The target was a two-component system response regulator from Nocardioides.

Target sequence: MRAPVLLVGYDAAGVRRTRDDFISGGLTNPVLACEDGHEAVAYVLGRAPYAERADHPLPVVLVTALRLPLGSAEEVLRVLRADAGLRRLPVVVTGGDPGDEEIAALHRHGATYLSGHVAARALLDVVRGLNLPWALERPESEG

Starting binder sequence: NDEDLKFLLGLLSEEEKEALKEFLASSSKEVVEELLRIAKEFREENGGDGSFDDFSNYLSQNSDKLELKEFFFKLIVKRA

The predicted pose of the binder on its target:
Amino acid sequence: MRAPVLLVGYDAAGVRRTRDDFISGGLTNPVLACEDGHEAVAYVLGRAPYAERADHPLPVVLVTALRLPLGSAEEVLRVLRADAGLRRLPVVVTGGDPGDEEIAALHRHGATYLSGHVAARALLDVVRGLNLPWALERPESEG
Amino acid sequence: NDEDLKFLLGLLSEEEKEALKEFLASSSKEVVEELLRIAKEFREENGGDGSFDDFSNYLSQNSDKLELKEFFFKLIVKRA
């Protein structure tokens, strides 16, 4: 499996919209989803049930809502930035209407914050702007 | 029951043990029972052994109690 974009704290409709926008934009990276910060941390650290990297590759970018049902974007960032293998993982934080201190904290953890309600188009623009090693492919089907 | 709690305490630092005791003192019976059930299951599957990381991941995958998941996630964050 190609390196995915990992969405954290998005509902099923938001995940589907993101996948559709990637198709429209010619990006074929898988779009995976975690409900909350705990699941996201388990995935990226390769803890069970995500221990098999062939089935759960490290994401090329993690995109998380600012406010999560469990945990927060800042807490996820603290875990990622403390791990030597994950310290440079690109992180985009979206939504949530943060104050200046919250945004400053995200920047101190090396994350990009996108203001407003992030539509999948805005996410696509950020992903393309990061100049990551994306390959344009046309898979035979999409979920 | 007492063995399950001792097992959990054995995975934790002294500061974390205090945090767990405070959490349990303020938790509903259902939350406490769920934690002990998860601890028992994990102990049995791992022969009475295991790490904090393995336990926390097991709990995340095997409990629907948000309070438990949140407590252990906060410990993961603090350890980071």

All structures and changes in binding described here were predicted, not measured.

## Round 1

Our model suggested that the binder replacements L9E, D54E and N57F together enhanced recognition of the target, and this variant became the working design. Whereas N57 had only grazed the surface, F57 packed against target residues E39, A42, P49 and Y50. Proline and tyrosine are good partners for an aromatic ring, making F57 a plausible source of the gain, although it was not tested alone. Binder E54 scarcely reached the target, and E9 made no lasting contact.

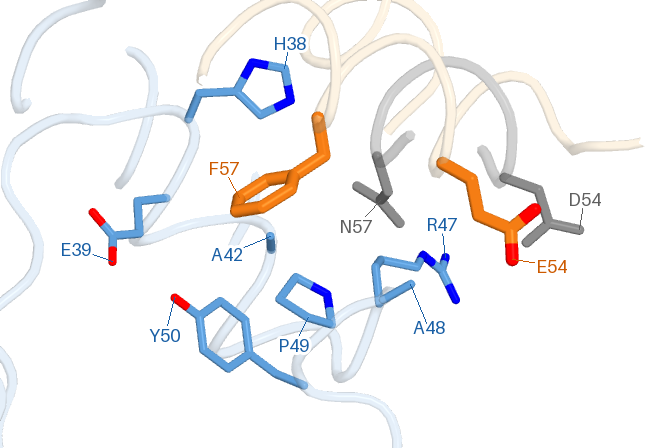
N57F and D54E near target E39, A42, P49 and Y50, with old side chains in gray, new ones in orange and target residues in blue. The close-ups each come from a single predicted structure, whose polar contacts are dashed; only those that persist from model to model count as bonds in the text.

## Round 2

With F73Q and I76S, predicted binding came out far weaker than for the working design. Binder F73 had rested on target G37, H38, V41, G71 and E75, and I76 on target H38. The variant could not be placed reliably, probably because polar side chains were poor substitutes for this hydrophobic packing.

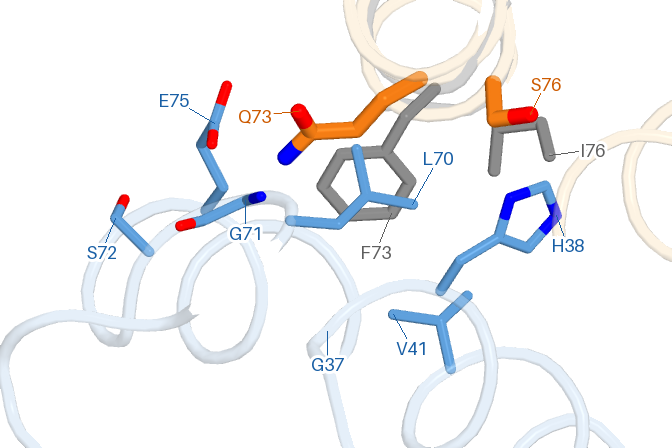
F73Q and I76S, laid onto the earlier pose, near target G37, H38 and V41.

## Round 3

For S56H, F57E and E70Y, the prediction was a steep fall in binding, and no dependable complex emerged. Glutamate at binder position 57 removed the ring and would have brought negative charge near target E39. The other replacements, beside target H38 and L70, may also have contributed.

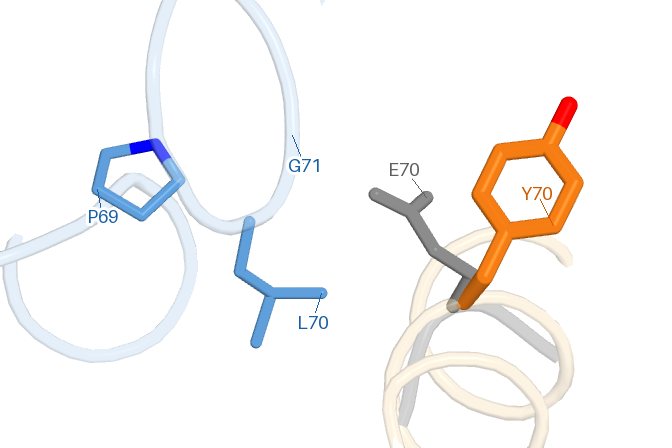
E70Y, laid onto the earlier pose, near target P69, L70 and G71.

## Round 4

The model suggested that F57L, K69L and F73L greatly hindered recognition. The binder's position became uncertain. Leucine kept positions 57 and 73 hydrophobic, so shape may have mattered as well, but the replacement of K69, which had lain against target L70, confounded that reading.

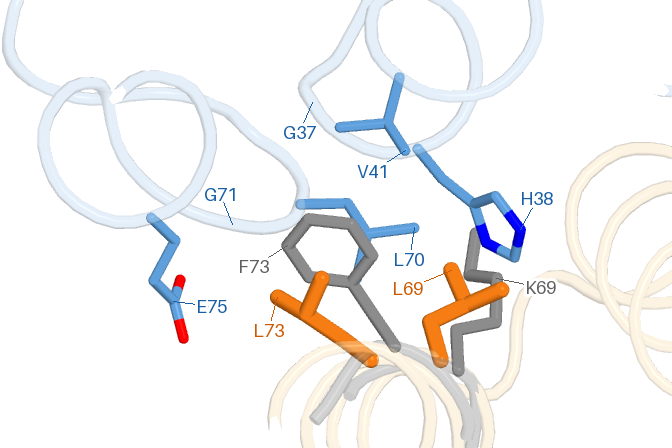
F73L and K69L, laid onto the earlier pose, near target H38, V41 and L70.

## Round 5

With F57Q and V77E, computed binding was much weaker, and no convincing binding mode was found. Besides losing the ring at position 57, the binder now carried a charge where V77 had met target V79, a nonpolar partner unlikely to repay the cost of stripping water from glutamate.

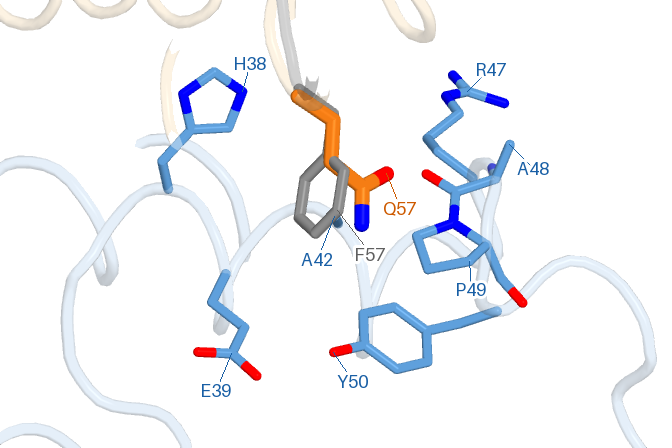
F57Q, laid onto the earlier pose, near target E39, A42, P49 and Y50.

## Round 6

For Q61K and K74V, predicted binding was essentially flat, and the working design was retained. Binder Q61 had only brushed target D36, whereas K61 formed salt bridges with target E35 and E39. Meanwhile, V74 lost the faint contact that K74 had made with target E75, so the two effects may have cancelled.

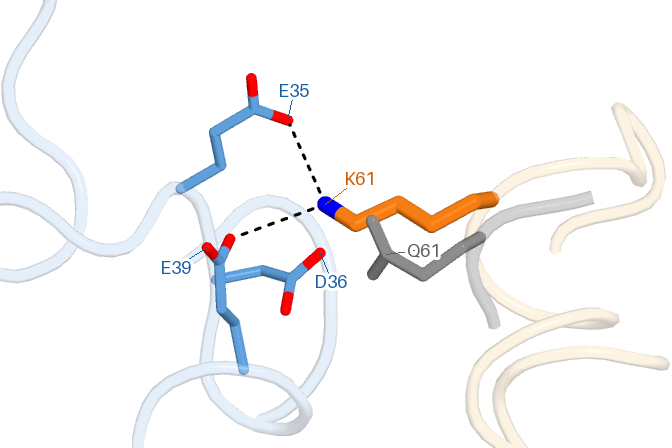
Q61K near target E35, D36 and E39.

## Round 7

Our model suggested that Q61K alone enhanced recognition, and it was carried forward. The lysine again paired with target E35 and E39, supplying a positive charge to an acidic patch. By comparison, K74V appeared to have offset this benefit in the previous round.

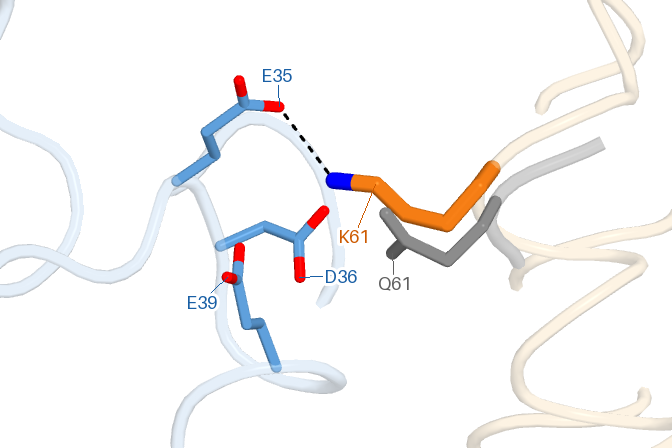
Q61K beside target E35, D36 and E39.

## Round 8

With F73M and V77H, modelled binding came out far weaker than for the working design, and the binder had no well-defined placement. Flexible methionine may have covered target G37 and G71 less well than a flat ring, while histidine offered target V79 a more polar neighbour than valine had.

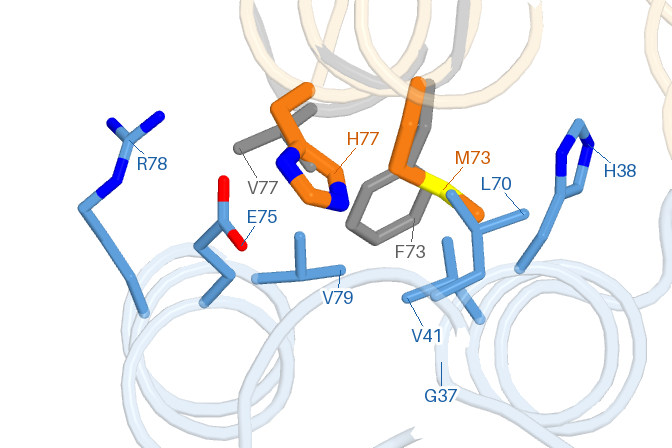
F73M and V77H, laid onto the earlier pose, near target G37, H38, E75 and V79.

## Round 9

For A39V and V77L, the prediction was a rise in binding, and both entered the working design. The longer L77 packed against target E75 instead of V79, while binder F73 exchanged its contact with target E75 for one with L70. This may have given the ring a more hydrophobic setting, although an indirect effect of binder V39, which had no persistent target contact, could not be excluded.

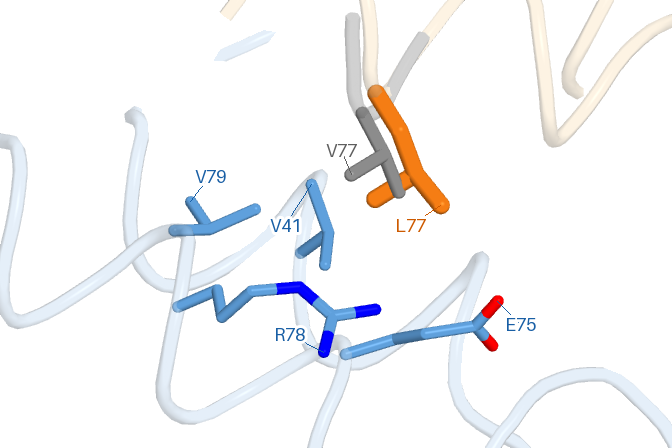
V77L near target V41, E75, R78 and V79.

## Round 10

The model suggested that S60T and I76S severely hindered recognition. Binder T60 kept the packing on target H38, adding a hydrogen bond to it and a contact with target L70. Position 76 traded light contact with target H38 and V41 for a backbone hydrogen bond to target R47. These apparent gains did not explain the result.

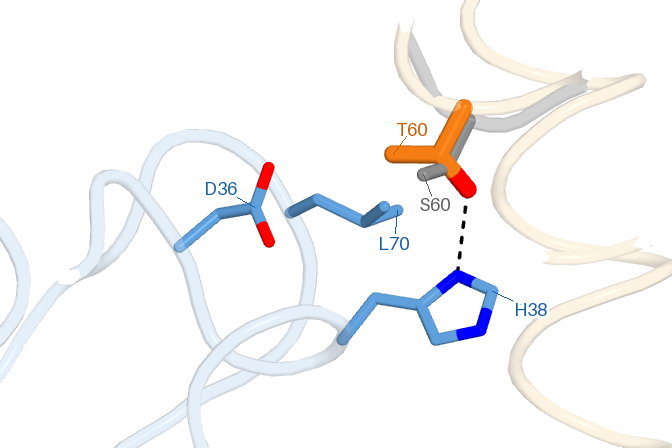
S60T near target D36, H38 and L70.

## Round 11

With D53Y and K61Q, predicted binding was far weaker. Binder Y53 still lay against target R47 but could not keep the aspartate's salt bridge, and Q61 gave up those to target E35 and E39. Lost charge pairing was the likely cause, in agreement with round 7.

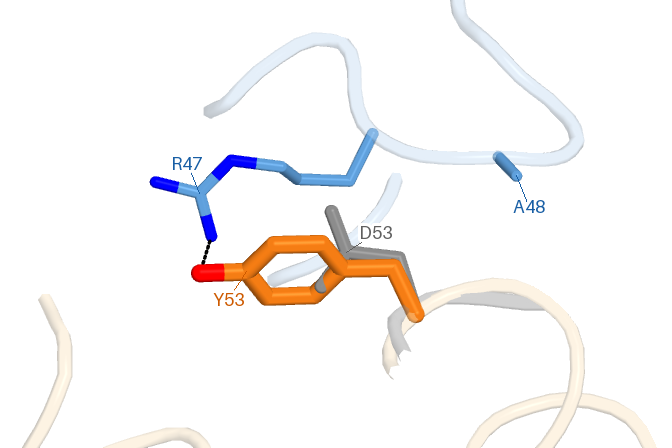
D53Y near target R47 and A48.

## Round 12

For L8V and I76V, computed binding went up, and both replacements were kept. Binder position 8 made no stable target contact, and V76, like the isoleucine before it, only skimmed target H38 and V41. Binder E70 also ceased to pack against target L70, so the contacts offered no clear reason for the improvement.

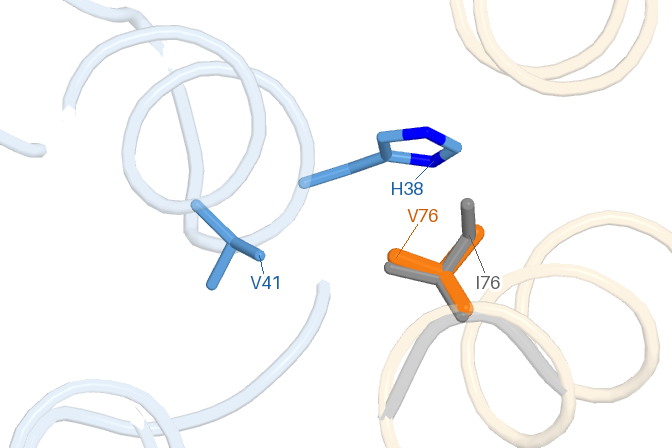
I76V near target H38 and V41.

## Round 13

Our model suggested that F57V, L66Y and R79E strongly hindered recognition. The binder shifted on the target, none of the new side chains held a steady contact, and binder K61 lost its salt bridge to target E35. Valine was perhaps too short to fill the site that F57 had occupied.

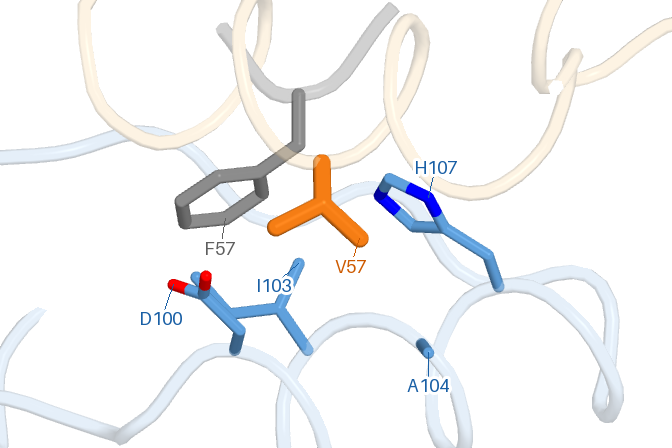
F57V, with the old binder laid onto the new pose, near target D100, I103, A104 and H107.

## Round 14

With S56A and F73V, modelled binding came out much weaker than for the working design. Binder V73 still met target H38 and L70 but no longer covered G37, V41 or G71. Position 56 remained marginal, so the missing ring was the likelier cause.

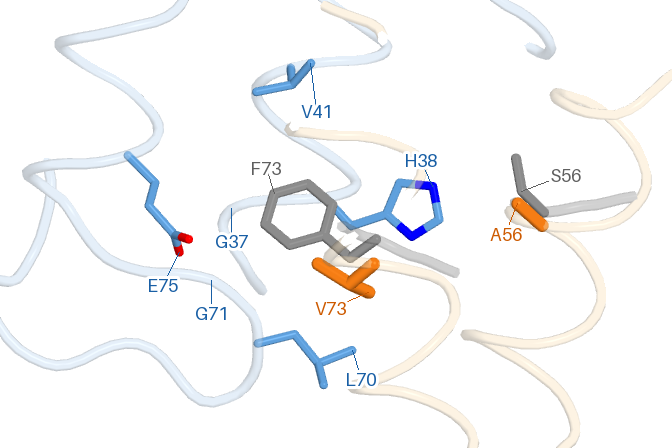
F73V and S56A near target G37, H38, V41, L70 and G71.

## Round 15

For D53S and F57M, the prediction was roughly unchanged binding, and neither was adopted. Binder S53 lost the salt bridge to target R47, while M57 packed against target H38, E39 and P49, and binder S60 gained a hydrogen bond to target H38. Long, nonpolar methionine appeared able to do much of the ring's work here.

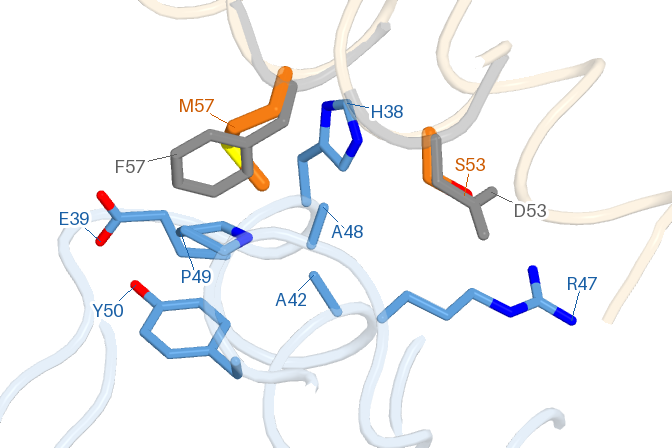
F57M and D53S near target H38, E39, R47 and P49.

## Round 16

The model suggested that V76T hindered recognition. Light contact with target H38 and V41 gave way to a backbone hydrogen bond to target R47, as with serine in round 10. Because threonine and valine are similar in size, this implied a preference for a nonpolar side chain at binder position 76.

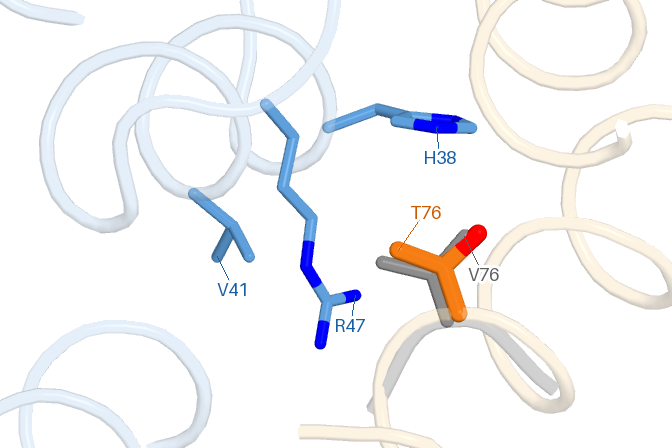
V76T near target H38, V41 and R47.

## Round 17

With S60G and K61Y, predicted binding was far weaker, and the complex could not be modelled with confidence. Tyrosine lacked the charge that had paired with target E35 and E39. Glycine removed the side chain that had met target H38 and may also have loosened the binder's helix.

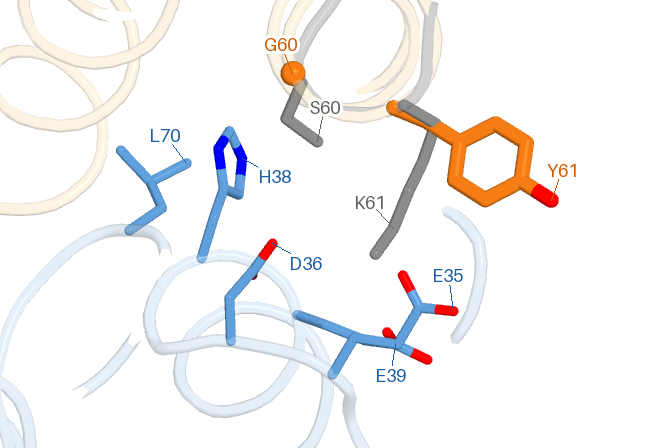
K61Y and S60G, laid onto the earlier pose, near target E35, H38 and E39.

## Round 18

For L77F and A80S, computed binding went down. Binder F77 reached target R78 and V79 in addition to E75, and S80 kept the alanine's contact with target V79. The broader packing did not account for the decline, although serine may have suited that nonpolar neighbour less well.

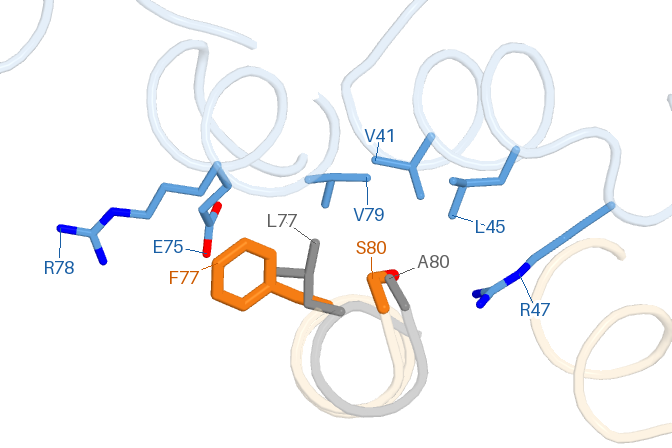
L77F and A80S near target E75, R78 and V79.

## Round 19

Our model suggested that S56E and F57Q greatly hindered recognition. Binder E56 gained a hydrogen bond to target H38 and a salt bridge to target R47. However, Q57 left the ring's site for target R47 and A48, and binder K61 lost its pairing with target E35 and E39. The new polar contacts apparently did not compensate.

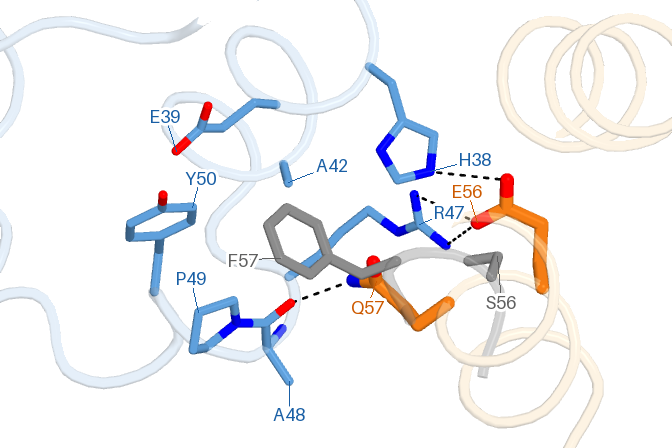
F57Q and S56E near target H38, E39, R47 and A48.

## What the target asked of a binder

The best design was that of round 12, which was predicted to bind far better than the starting design and had a confidently modelled interface. It carried L8V, L9E, A39V, D54E, N57F, Q61K, I76V and V77L.

Final binder sequence: NDEDLKFVEGLLSEEEKEALKEFLASSSKEVVEELLRIVKEFREENGGDGSFDEFSFYLSKNSDKLELKEFFFKLVLKRA

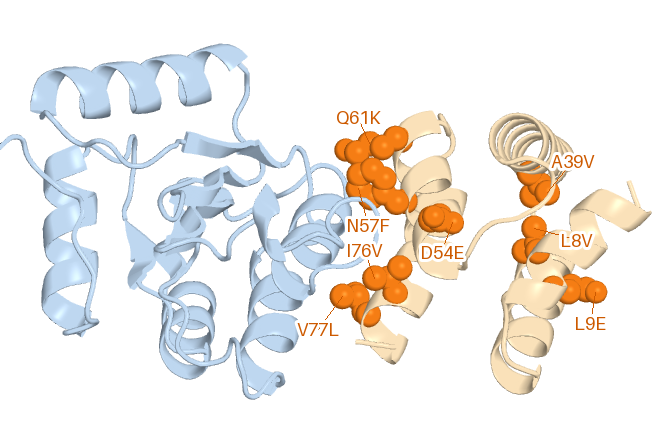
The final complex, with the target in pale blue, the binder in pale orange and side chains that differ from the start as orange spheres.

The predictions favored an interface built on the binder's fourth and fifth helices around two large hydrophobic side chains. Binder F57 covered target E39, A42, P49 and Y50, while binder F73 covered target G37, H38, V41, L70 and G71. Every variant lacking either ring fared far worse, except the one with methionine at position 57, although all of them carried other replacements too.

Around this core, the predictions favored lysine at binder position 61, facing target E35 and E39. Binder D53 complemented target R47, though its loss was tolerated alongside F57M. The preferred design also kept a small S60 against target H38, K69 against target L70 and a nonpolar V76, with L77 and A80 along target E75 and V79. The results argued against polar or short side chains at binder positions 57 and 73, polar ones at 76 and 77, and loss of the positive charge at 61. Extra hydrogen bonds or wider contact did not, by themselves, signal stronger predicted binding.